# Mutating a minibinder against a DUF4410 domain-containing protein

The target was a DUF4410 domain-containing protein from Pseudomonadota.

Target sequence: MKALHPVLFFVSLLFFSTVDANEFNCVEVEIFQVDRSTIESKQDKRAATIPEESLQKLQDAVALEVPLGIQGATGARVGRESCPDATRAVIFGGVVSDFKPGSRALRYFVGFGAGAQKFAVDVYLKVKSTGEVLATGEVIDRKIGGLLGGEADKGVDDFSEKAVGFIKKSLR

Starting minibinder: DDDDDLDSATAKWKEVKTGDKIRLTLKVYDKKLGKPKYSVTFVYDKKSGLFSADVVPKKPGKKVMKAARKRIKKLVK

Predicted complex (target, then binder):
Amino acid sequence: MKALHPVLFFVSLLFFSTVDANEFNCVEVEIFQVDRSTIESKQDKRAATIPEESLQKLQDAVALEVPLGIQGATGARVGRESCPDATRAVIFGGVVSDFKPGSRALRYFVGFGAGAQKFAVDVYLKVKSTGEVLATGEVIDRKIGGLLGGEADKGVDDFSEKAVGFIKKSLR
Amino acid sequence: DDDDDLDSATAKWKEVKTGDKIRLTLKVYDKKLGKPKYSVTFVYDKKSGLFSADVVPKKPGKKVMKAARKRIKKLVK
Repeated sequence: MKALHPVLFFVSLLFFSTVDANEFNCVEVEIFQVDRSTIESKQDKRAATIPEESLQKLQDAVALEVPLGIQGATGARVGRESCPDATRAVIFGGVVSDFKPGSRALRYFVGFGAGAQKFAVDVYLKVKSTGEVLATGEVIDRKIGGLLGGEADKGVDDFSEKAVGFIKKSLR
Repeated sequence: DDDDDLDSATAKWKEVKTGDKIRLTLKVYDKKLGKPKYSVTFVYDKKSGLFSADVVPKKPGKKVMKAARKRIKKLVK
């Protein structure tokens, strides 16, 4: 007499329960937040000096990168009419946790030096319809050079690829 | 995956605006095959703010993608 093991039954149920990890097909990207209310020394306020326009450019760059990094997905700014089906939509956002320009400034990198640069965002991914947090993490980029202004976009593209990499991993 | 130089005759762009949608198609050709090696179509819908893309058969090399991003960013200003 062969008894069916309870563990095998649970595995079968999990397969039915997890049928659609790819069910989400639309990513709305929030503007990254910067804490501008904390009173700190001048060195501690570097993230607070990031212009809103630069954060908006980064938001748009991440939204554009979504369909390039995730086959069949669409990207948009967060908004009422962005993802038409909220049950298939996720919201990607975060708070800037670190911003360190390099040790020396180069003119074409808007005052960042040739040394190490750091831009880090504490990120989350949540279901639009329910607010359920699917994942949290950190996206770190050390190539972002033009964030404080100017025309240098190459670091924005690198960060955007990494951010979409986090989203893609989180939806598996 | 030789040099994806956009100054060569191996890359062609097509831009079509239809109402609120901007469709930008990049095709990269292999001269020996006479047909596209890669095709990337970006669609931006100005009304909804949605970005979508279709990449066939796979994502082009980094030089091609960098040029494509630069061109799309100009269109969505």

All structures and changes in binding described here were predicted by computation, not measured.

## p.Ala53Leu + p.Val55Ala

The first candidate, p.Ala53Leu + p.Val55Ala, was predicted to weaken binding relative to the starting design. On the binder's fourth strand, Ala53 had rested against target Pro67, while Val55 grazed target Gln71. Leucine may have been too bulky beside the proline, but the new complex could not be modelled reliably.

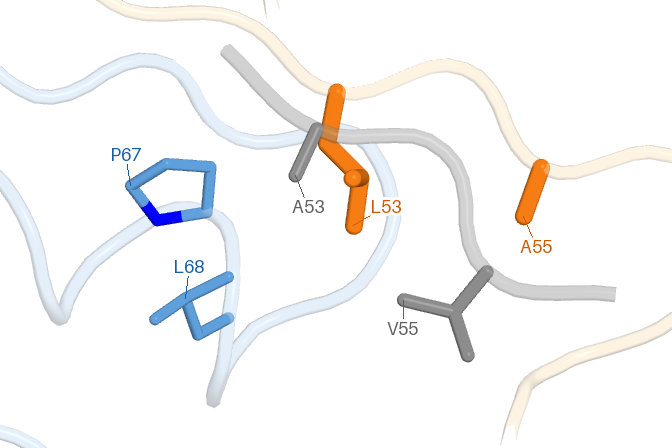
Binder mutations p.Ala53Leu + p.Val55Ala near target Pro67 and Leu68, with old side chains gray, new ones orange and target residues blue. In every panel, a dashed line is a polar contact in that particular model; the text goes by what most predictions agree on, which may be fewer bonds.

## p.Phe42Tyr + p.Gly49Asn + p.Ala53Ser

Next, p.Phe42Tyr + p.Gly49Asn + p.Ala53Ser was predicted to weaken binding. Binder Phe42, on the third strand, had lain against target Leu68, and binder Gly49 had brushed target Arg77. Hydroxyls at binder positions 42 and 53 may have suited their nonpolar neighbors poorly, though no dependable pose emerged.

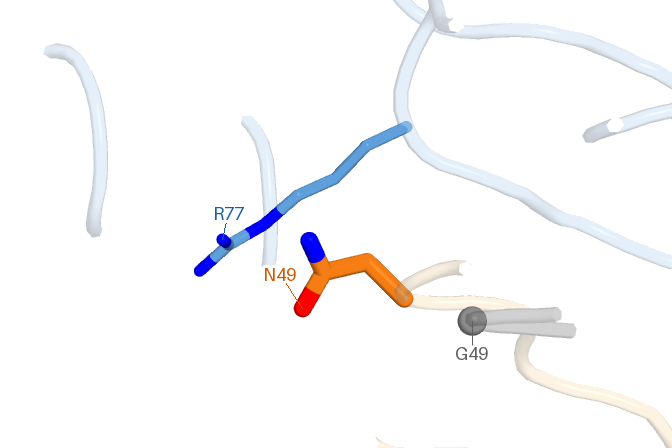
Binder mutation p.Gly49Asn beside target Arg77.

## p.Lys47His + p.Phe51Ser + p.Val55Ser

With p.Lys47His + p.Phe51Ser + p.Val55Ser, predicted binding weakened. The binder's loop residue Lys47 had no lasting partner, but its fourth-strand Phe51 had covered target Leu64 and made a backbone hydrogen bond with target Gly75. Losing that ring plausibly mattered, although the candidate's placement was uncertain.

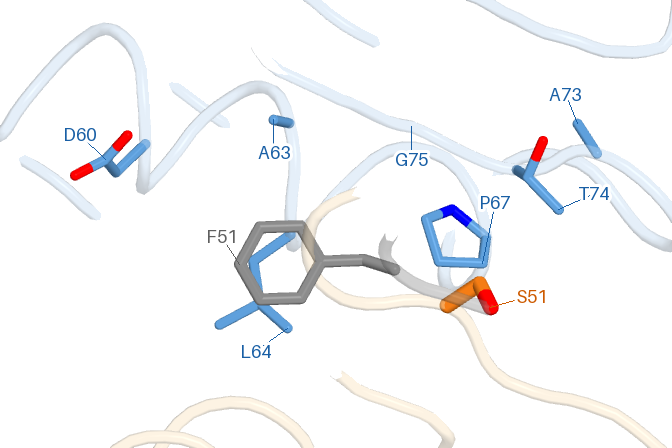
Binder mutation p.Phe51Ser, laid onto the earlier design's pose, near target Leu64 and Gly75.

## p.Gly49Ala + p.Ala53Glu + p.Lys73Arg

The combination p.Gly49Ala + p.Ala53Glu + p.Lys73Arg was predicted to weaken binding, so the starting design remained the running best. Lys73, in the binder's helix, had touched target Leu64 and formed a salt bridge with target Asp157. Arginine preserved the charge, whereas glutamate introduced one where alanine had met target Pro67. Without a trustworthy pose, blaming the glutamate remained a guess.

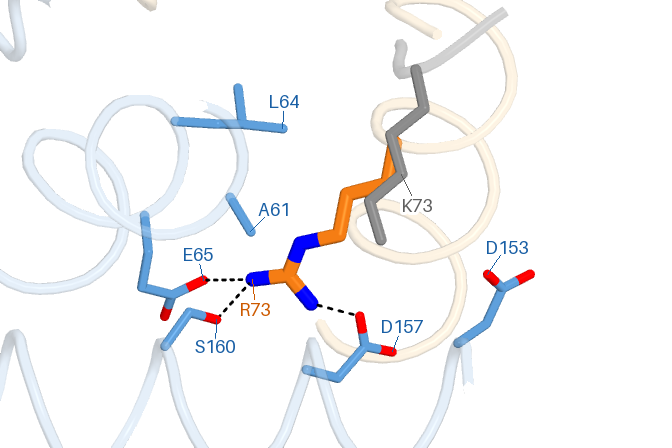
Binder mutation p.Lys73Arg near target Leu64 and Asp157.

## p.Lys66His + p.Arg69Lys

The helix mutations p.Lys66His + p.Arg69Lys were predicted to strengthen binding and were carried forward. Binder Lys66 had lacked a steady partner, but histidine met target Asp153 and Lys154 and hydrogen-bonded to target Asp157.

Binder Lys69 kept arginine's salt bridges to target Glu65 and Glu161 while trading contact with Asp157 for the target's Leu64 and Leu68. Lysine's hydrocarbon stem and charged tip seemed suited to leucines bordered by acids. Binder Phe42 also reached target Leu64. Neither mutation could be credited alone.

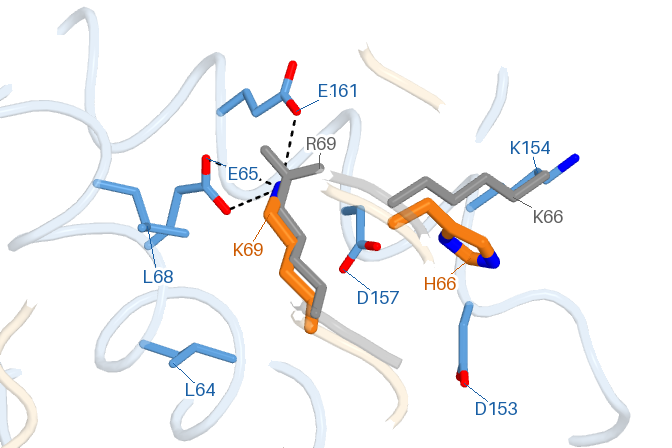
Binder mutations p.Arg69Lys + p.Lys66His among target Leu64, Glu65, Leu68, Asp157 and Glu161.

## p.Phe51Tyr + p.Pro60Thr

Predicted binding strengthened greatly with p.Phe51Tyr + p.Pro60Thr, which became the running best. Binder Tyr51 retained phenylalanine's contacts with target Ala63, Leu64 and Gly75, and added a hydrogen bond and close contact with target Asp60. Binder loop position 60 stayed clear of the target, and binder His66 lost target Lys154. A hydroxyl reaching an acid beside a nonpolar patch was the likeliest explanation, though the loop mutation could have acted indirectly.

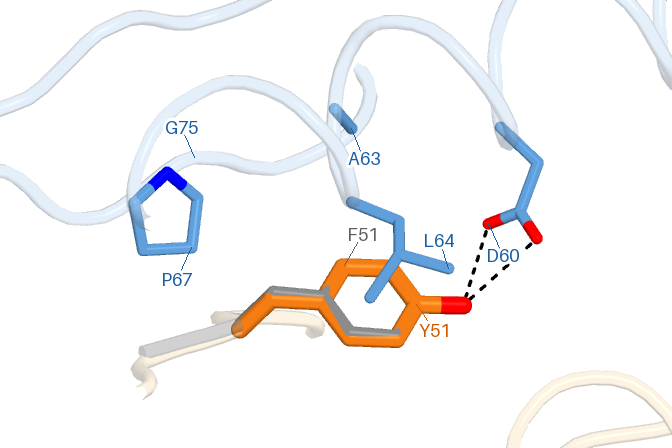
Binder mutation p.Phe51Tyr near target Asp60, Ala63, Leu64 and Gly75.

## p.Ser52Thr + p.Ile72Met

The candidate p.Ser52Thr + p.Ile72Met was predicted to weaken binding. On the binder's fourth strand, Thr52 settled against target Thr74, which serine had only skimmed. In its helix, however, Met72 largely gave up isoleucine's contact with target Leu64, and Lys73 lost that leucine too. Poorer coverage there may have outweighed the strand's gains, including a hydrogen bond from binder Asp54 to target Gln71.

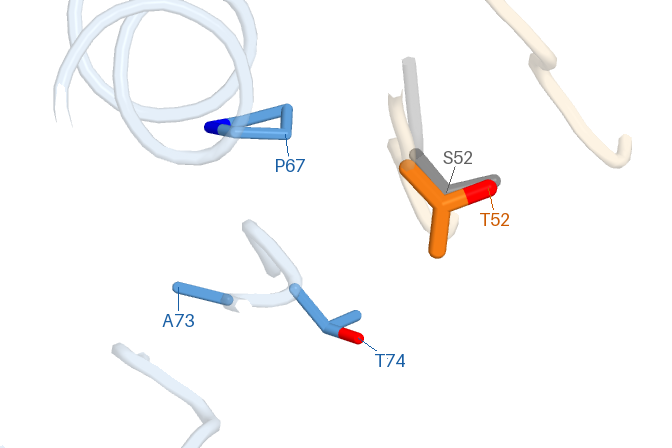
Binder mutation p.Ser52Thr near target Pro67 and Thr74.

## p.Tyr51Leu + p.Lys69Arg + p.Ile72Val

Together, p.Tyr51Leu + p.Lys69Arg + p.Ile72Val were predicted to weaken binding sharply. Binder Leu51 still touched target Leu64 but lost target Asp60, Ala63 and Gly75. Binder Arg69 kept its salt bridges while leaving the target's leucines. Binder Val72 stayed on target Leu64, but binder Phe42 withdrew from it. Lost hydrogen bonds and thinner hydrophobic contact probably both contributed.

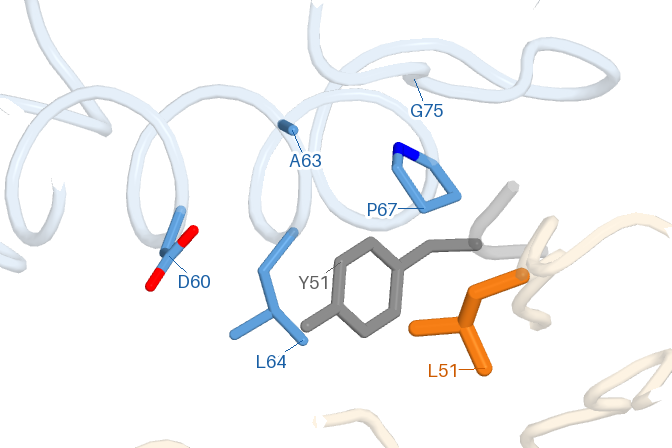
Binder mutation p.Tyr51Leu near target Asp60, Ala63, Leu64 and Gly75.

## p.Ser48Thr + p.Leu50Ala + p.Ser52Thr

The trio p.Ser48Thr + p.Leu50Ala + p.Ser52Thr was predicted to strengthen binding and became the running best. Ser48, in a binder loop, had made only glancing contacts, whereas threonine nestled against target Glu81 and Ser82 and formed a backbone hydrogen bond with target Arg77. Binder Ala50 preserved leucine's contact with target Ala76, and binder Thr52 again met target Thr74. Threonine favors extended backbones, so these mutations may jointly have seated the binder's strand better alongside the target's.

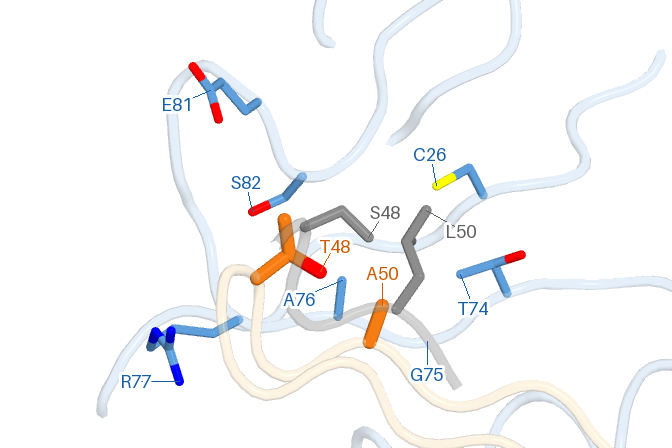
Binder mutations p.Ser48Thr + p.Leu50Ala near target Ala76, Arg77, Glu81 and Ser82.

## p.Phe42Tyr + p.Gly49Asp + p.Lys69Glu

Weaker binding was predicted for p.Phe42Tyr + p.Gly49Asp + p.Lys69Glu. Binder Tyr42 added a hydrogen bond to the backbone of target Leu64, and new salt bridges joined binder Asp49 to target Arg77 and binder Lys62 to target Glu161. But binder Glu69 forfeited lysine's salt bridges and put negative charge near target Glu65 and Asp157. That repulsion, with binder Ile72 leaving target Leu64, probably outweighed the additions.

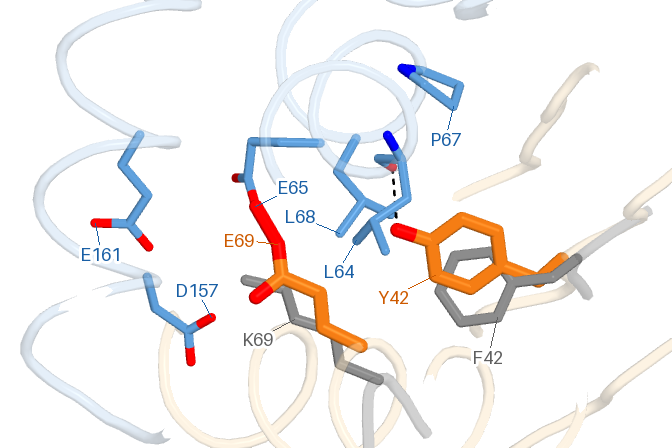
Binder mutations p.Lys69Glu + p.Phe42Tyr near target Leu64, Glu65, Leu68 and Asp157.

## p.Tyr51Glu + p.Val55Thr + p.Lys69Met

The candidate p.Tyr51Glu + p.Val55Thr + p.Lys69Met was predicted to weaken binding substantially. Glutamate replaced the binder's ring with an acid where tyrosine had bonded to target Asp60, and methionine could not reproduce lysine's salt bridges. Binder Val55 had only brushed target Leu68. The first two losses seemed the likelier causes, but no credible arrangement of the complex was found.

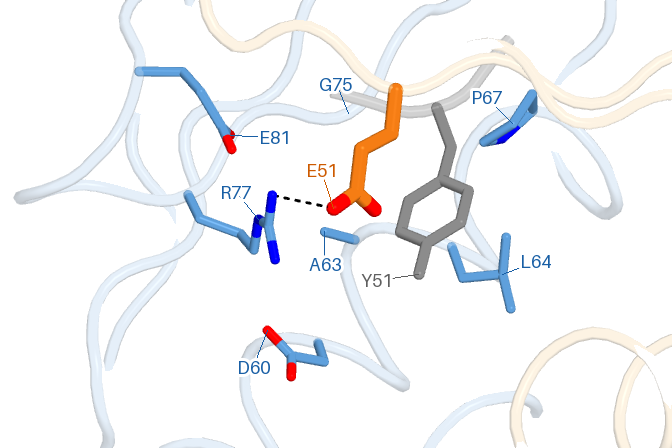
Binder mutation p.Tyr51Glu near target Asp60, Ala63 and Leu64.

## p.Phe42Trp + p.Tyr51Phe

For p.Phe42Trp + p.Tyr51Phe, predicted binding weakened markedly. Binder Trp42 met the same target leucines as phenylalanine, and binder His66 engaged target Asp153 and Asp157. Binder Phe51 kept its other partners but lost target Asp60. This pointed to the missing hydroxyl, without excluding a cost from tryptophan's bulk.

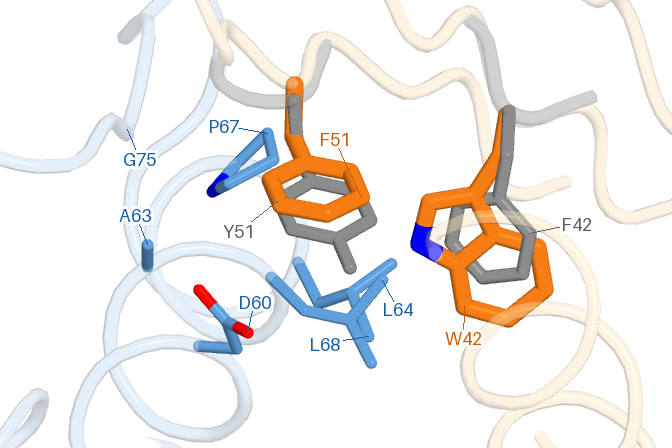
Binder mutations p.Tyr51Phe + p.Phe42Trp near target Asp60, Leu64 and Leu68.

## p.Phe42Pro + p.Lys73Arg

A large weakening of binding was predicted for p.Phe42Pro + p.Lys73Arg. Binder Arg73 reproduced lysine's contacts with target Leu64 and Asp157, whereas binder Pro42 lost target Leu68 and scarcely reached target Leu64. Proline was the likelier cause, since it removed the aromatic ring and lacks the backbone amide hydrogen used in strand pairing.

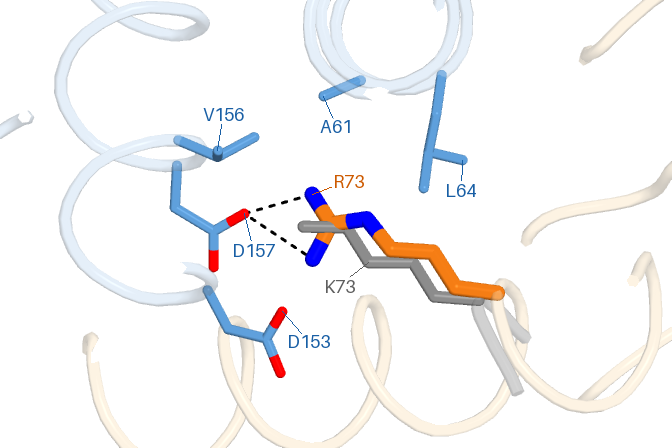
Binder mutation p.Lys73Arg beside target Leu64 and Asp157.

## p.Tyr51Phe + p.Val55Met

The pair p.Tyr51Phe + p.Val55Met was predicted to weaken binding considerably. Binder Met55 made fuller contact with target Leu68 than valine had, but the binder shifted, its Thr48 left target Glu81, and its Phe51 again lacked the bond to target Asp60. A large drop with a different companion mutation reinforced the case for tyrosine's hydroxyl.

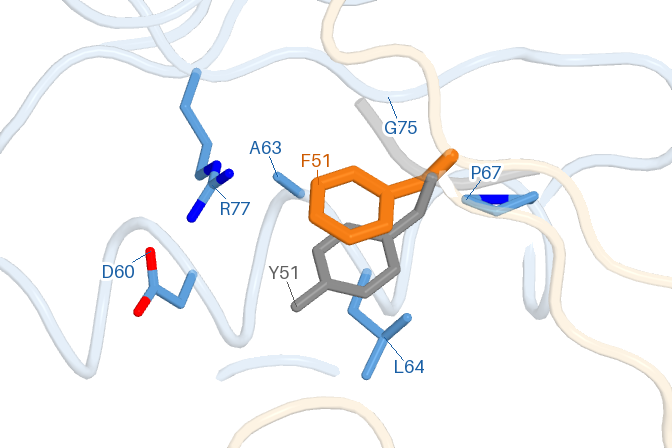
Binder mutation p.Tyr51Phe near target Asp60, Leu64 and Gly75.

## p.Phe42Ala + p.Tyr44His

Binding was predicted to weaken steeply with p.Phe42Ala + p.Tyr44His, both on the binder's third strand. Alanine lost the target's leucines, and histidine lost tyrosine's light contacts with target Asp60 and Arg77. Although unmutated, binder Tyr51 also let go of target Asp60, suggesting that the neighboring rings had helped position it.

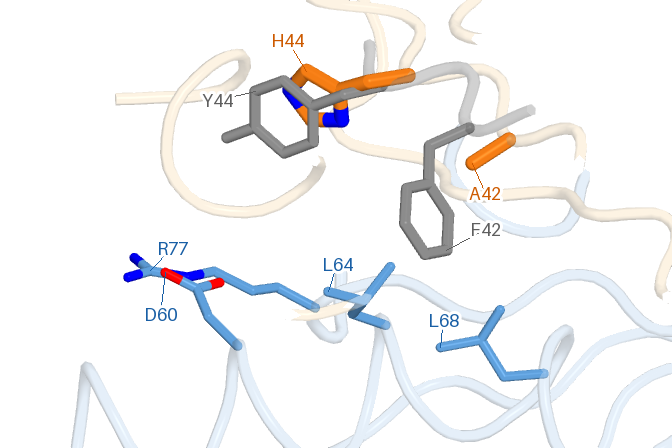
Binder mutations p.Phe42Ala + p.Tyr44His near target Asp60, Leu64, Leu68 and Arg77.

## p.Phe42Ala + p.Lys73Ile

The mutations p.Phe42Ala + p.Lys73Ile were predicted to weaken binding. Binder Ala42 kept only faint contact with target Leu64, while binder Ile73 touched that leucine but could not form a salt bridge with target Asp157. Binder Ala53 and Val55 closed in on target Leu68, perhaps partly compensating for the missing ring.

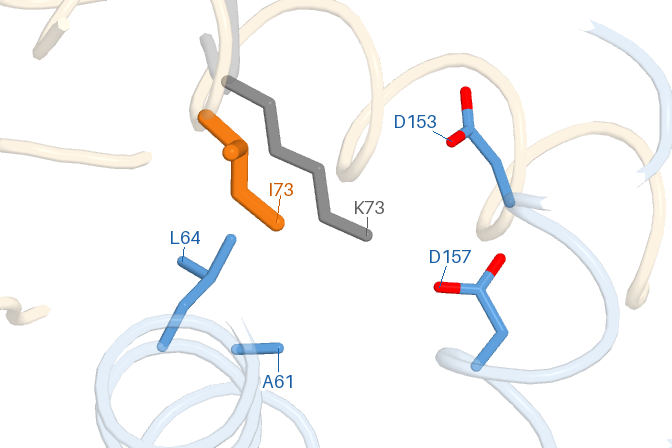
Binder mutation p.Lys73Ile near target Leu64 and Asp157.

## p.Val55Ile + p.Lys58Leu

Introducing p.Val55Ile + p.Lys58Leu was predicted to weaken binding. Binder Ile55 leaned more firmly on target Leu68, but in the adjoining binder loop, Leu58 merely touched target Gln71, to which lysine had hydrogen-bonded. Binder Lys69 and Lys73 also left target Leu64. The extra hydrophobic bulk apparently did not repay those losses.

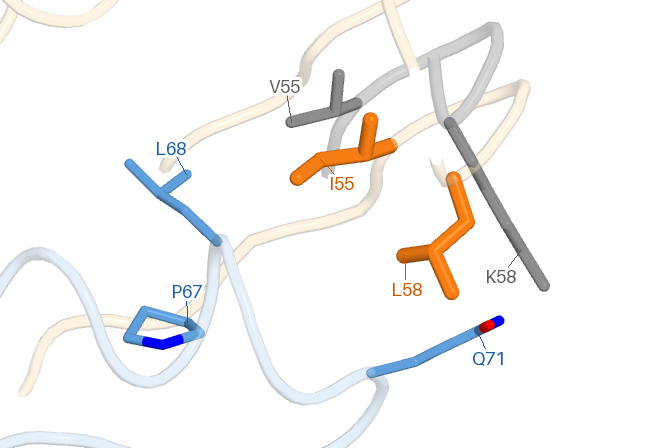
Binder mutations p.Val55Ile + p.Lys58Leu near target Leu68 and Gln71.

## The resulting design

The overall best carried p.Ser48Thr + p.Leu50Ala + p.Phe51Tyr + p.Ser52Thr + p.Pro60Thr + p.Lys66His + p.Arg69Lys. It was predicted to bind far more strongly than the starting design, through a confidently modelled interface.

Final sequence: DDDDDLDSATAKWKEVKTGDKIRLTLKVYDKKLGKPKYSVTFVYDKKTGAYTADVVPKKTGKKVMHAAKKRIKKLVK

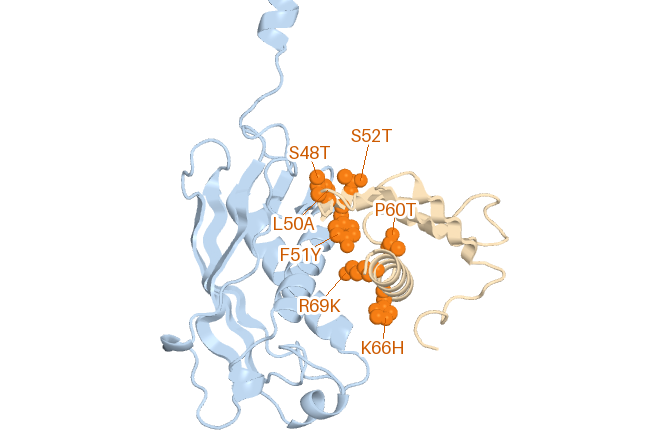
The final complex, with the target pale blue, the binder pale orange and side chains that differ from the start as orange spheres.

## What the predictions favored

The predictions favored covering the target's helical Leu64 and Leu68 while satisfying the surrounding acids. On the binder, this meant Phe42 and Ile72 for hydrophobic contact, and Tyr51 to cover target Leu64 while bonding to target Asp60. Binder Lys69 and Lys73 combined nonpolar contact with salt bridges, the former to target Glu65 and Glu161 and the latter to target Asp157. Binder His66, introduced alongside Lys69, had less consistent partners.

Along the target strand from Thr74 to Arg77, the predictions favored backbone pairing and compact side chains at binder Thr48, Ala50 and Thr52. They also supported keeping the binder's small Ala53 against target Pro67 and its hydrogen-bonding Lys58 at target Gln71.

Changes to avoid in the binder included removing the ring at 42, the hydroxyl at 51 or the positive charge at 69 or 73, and putting bulk or polarity at 53. Because mutations always came in combination, these preferences remained inferences.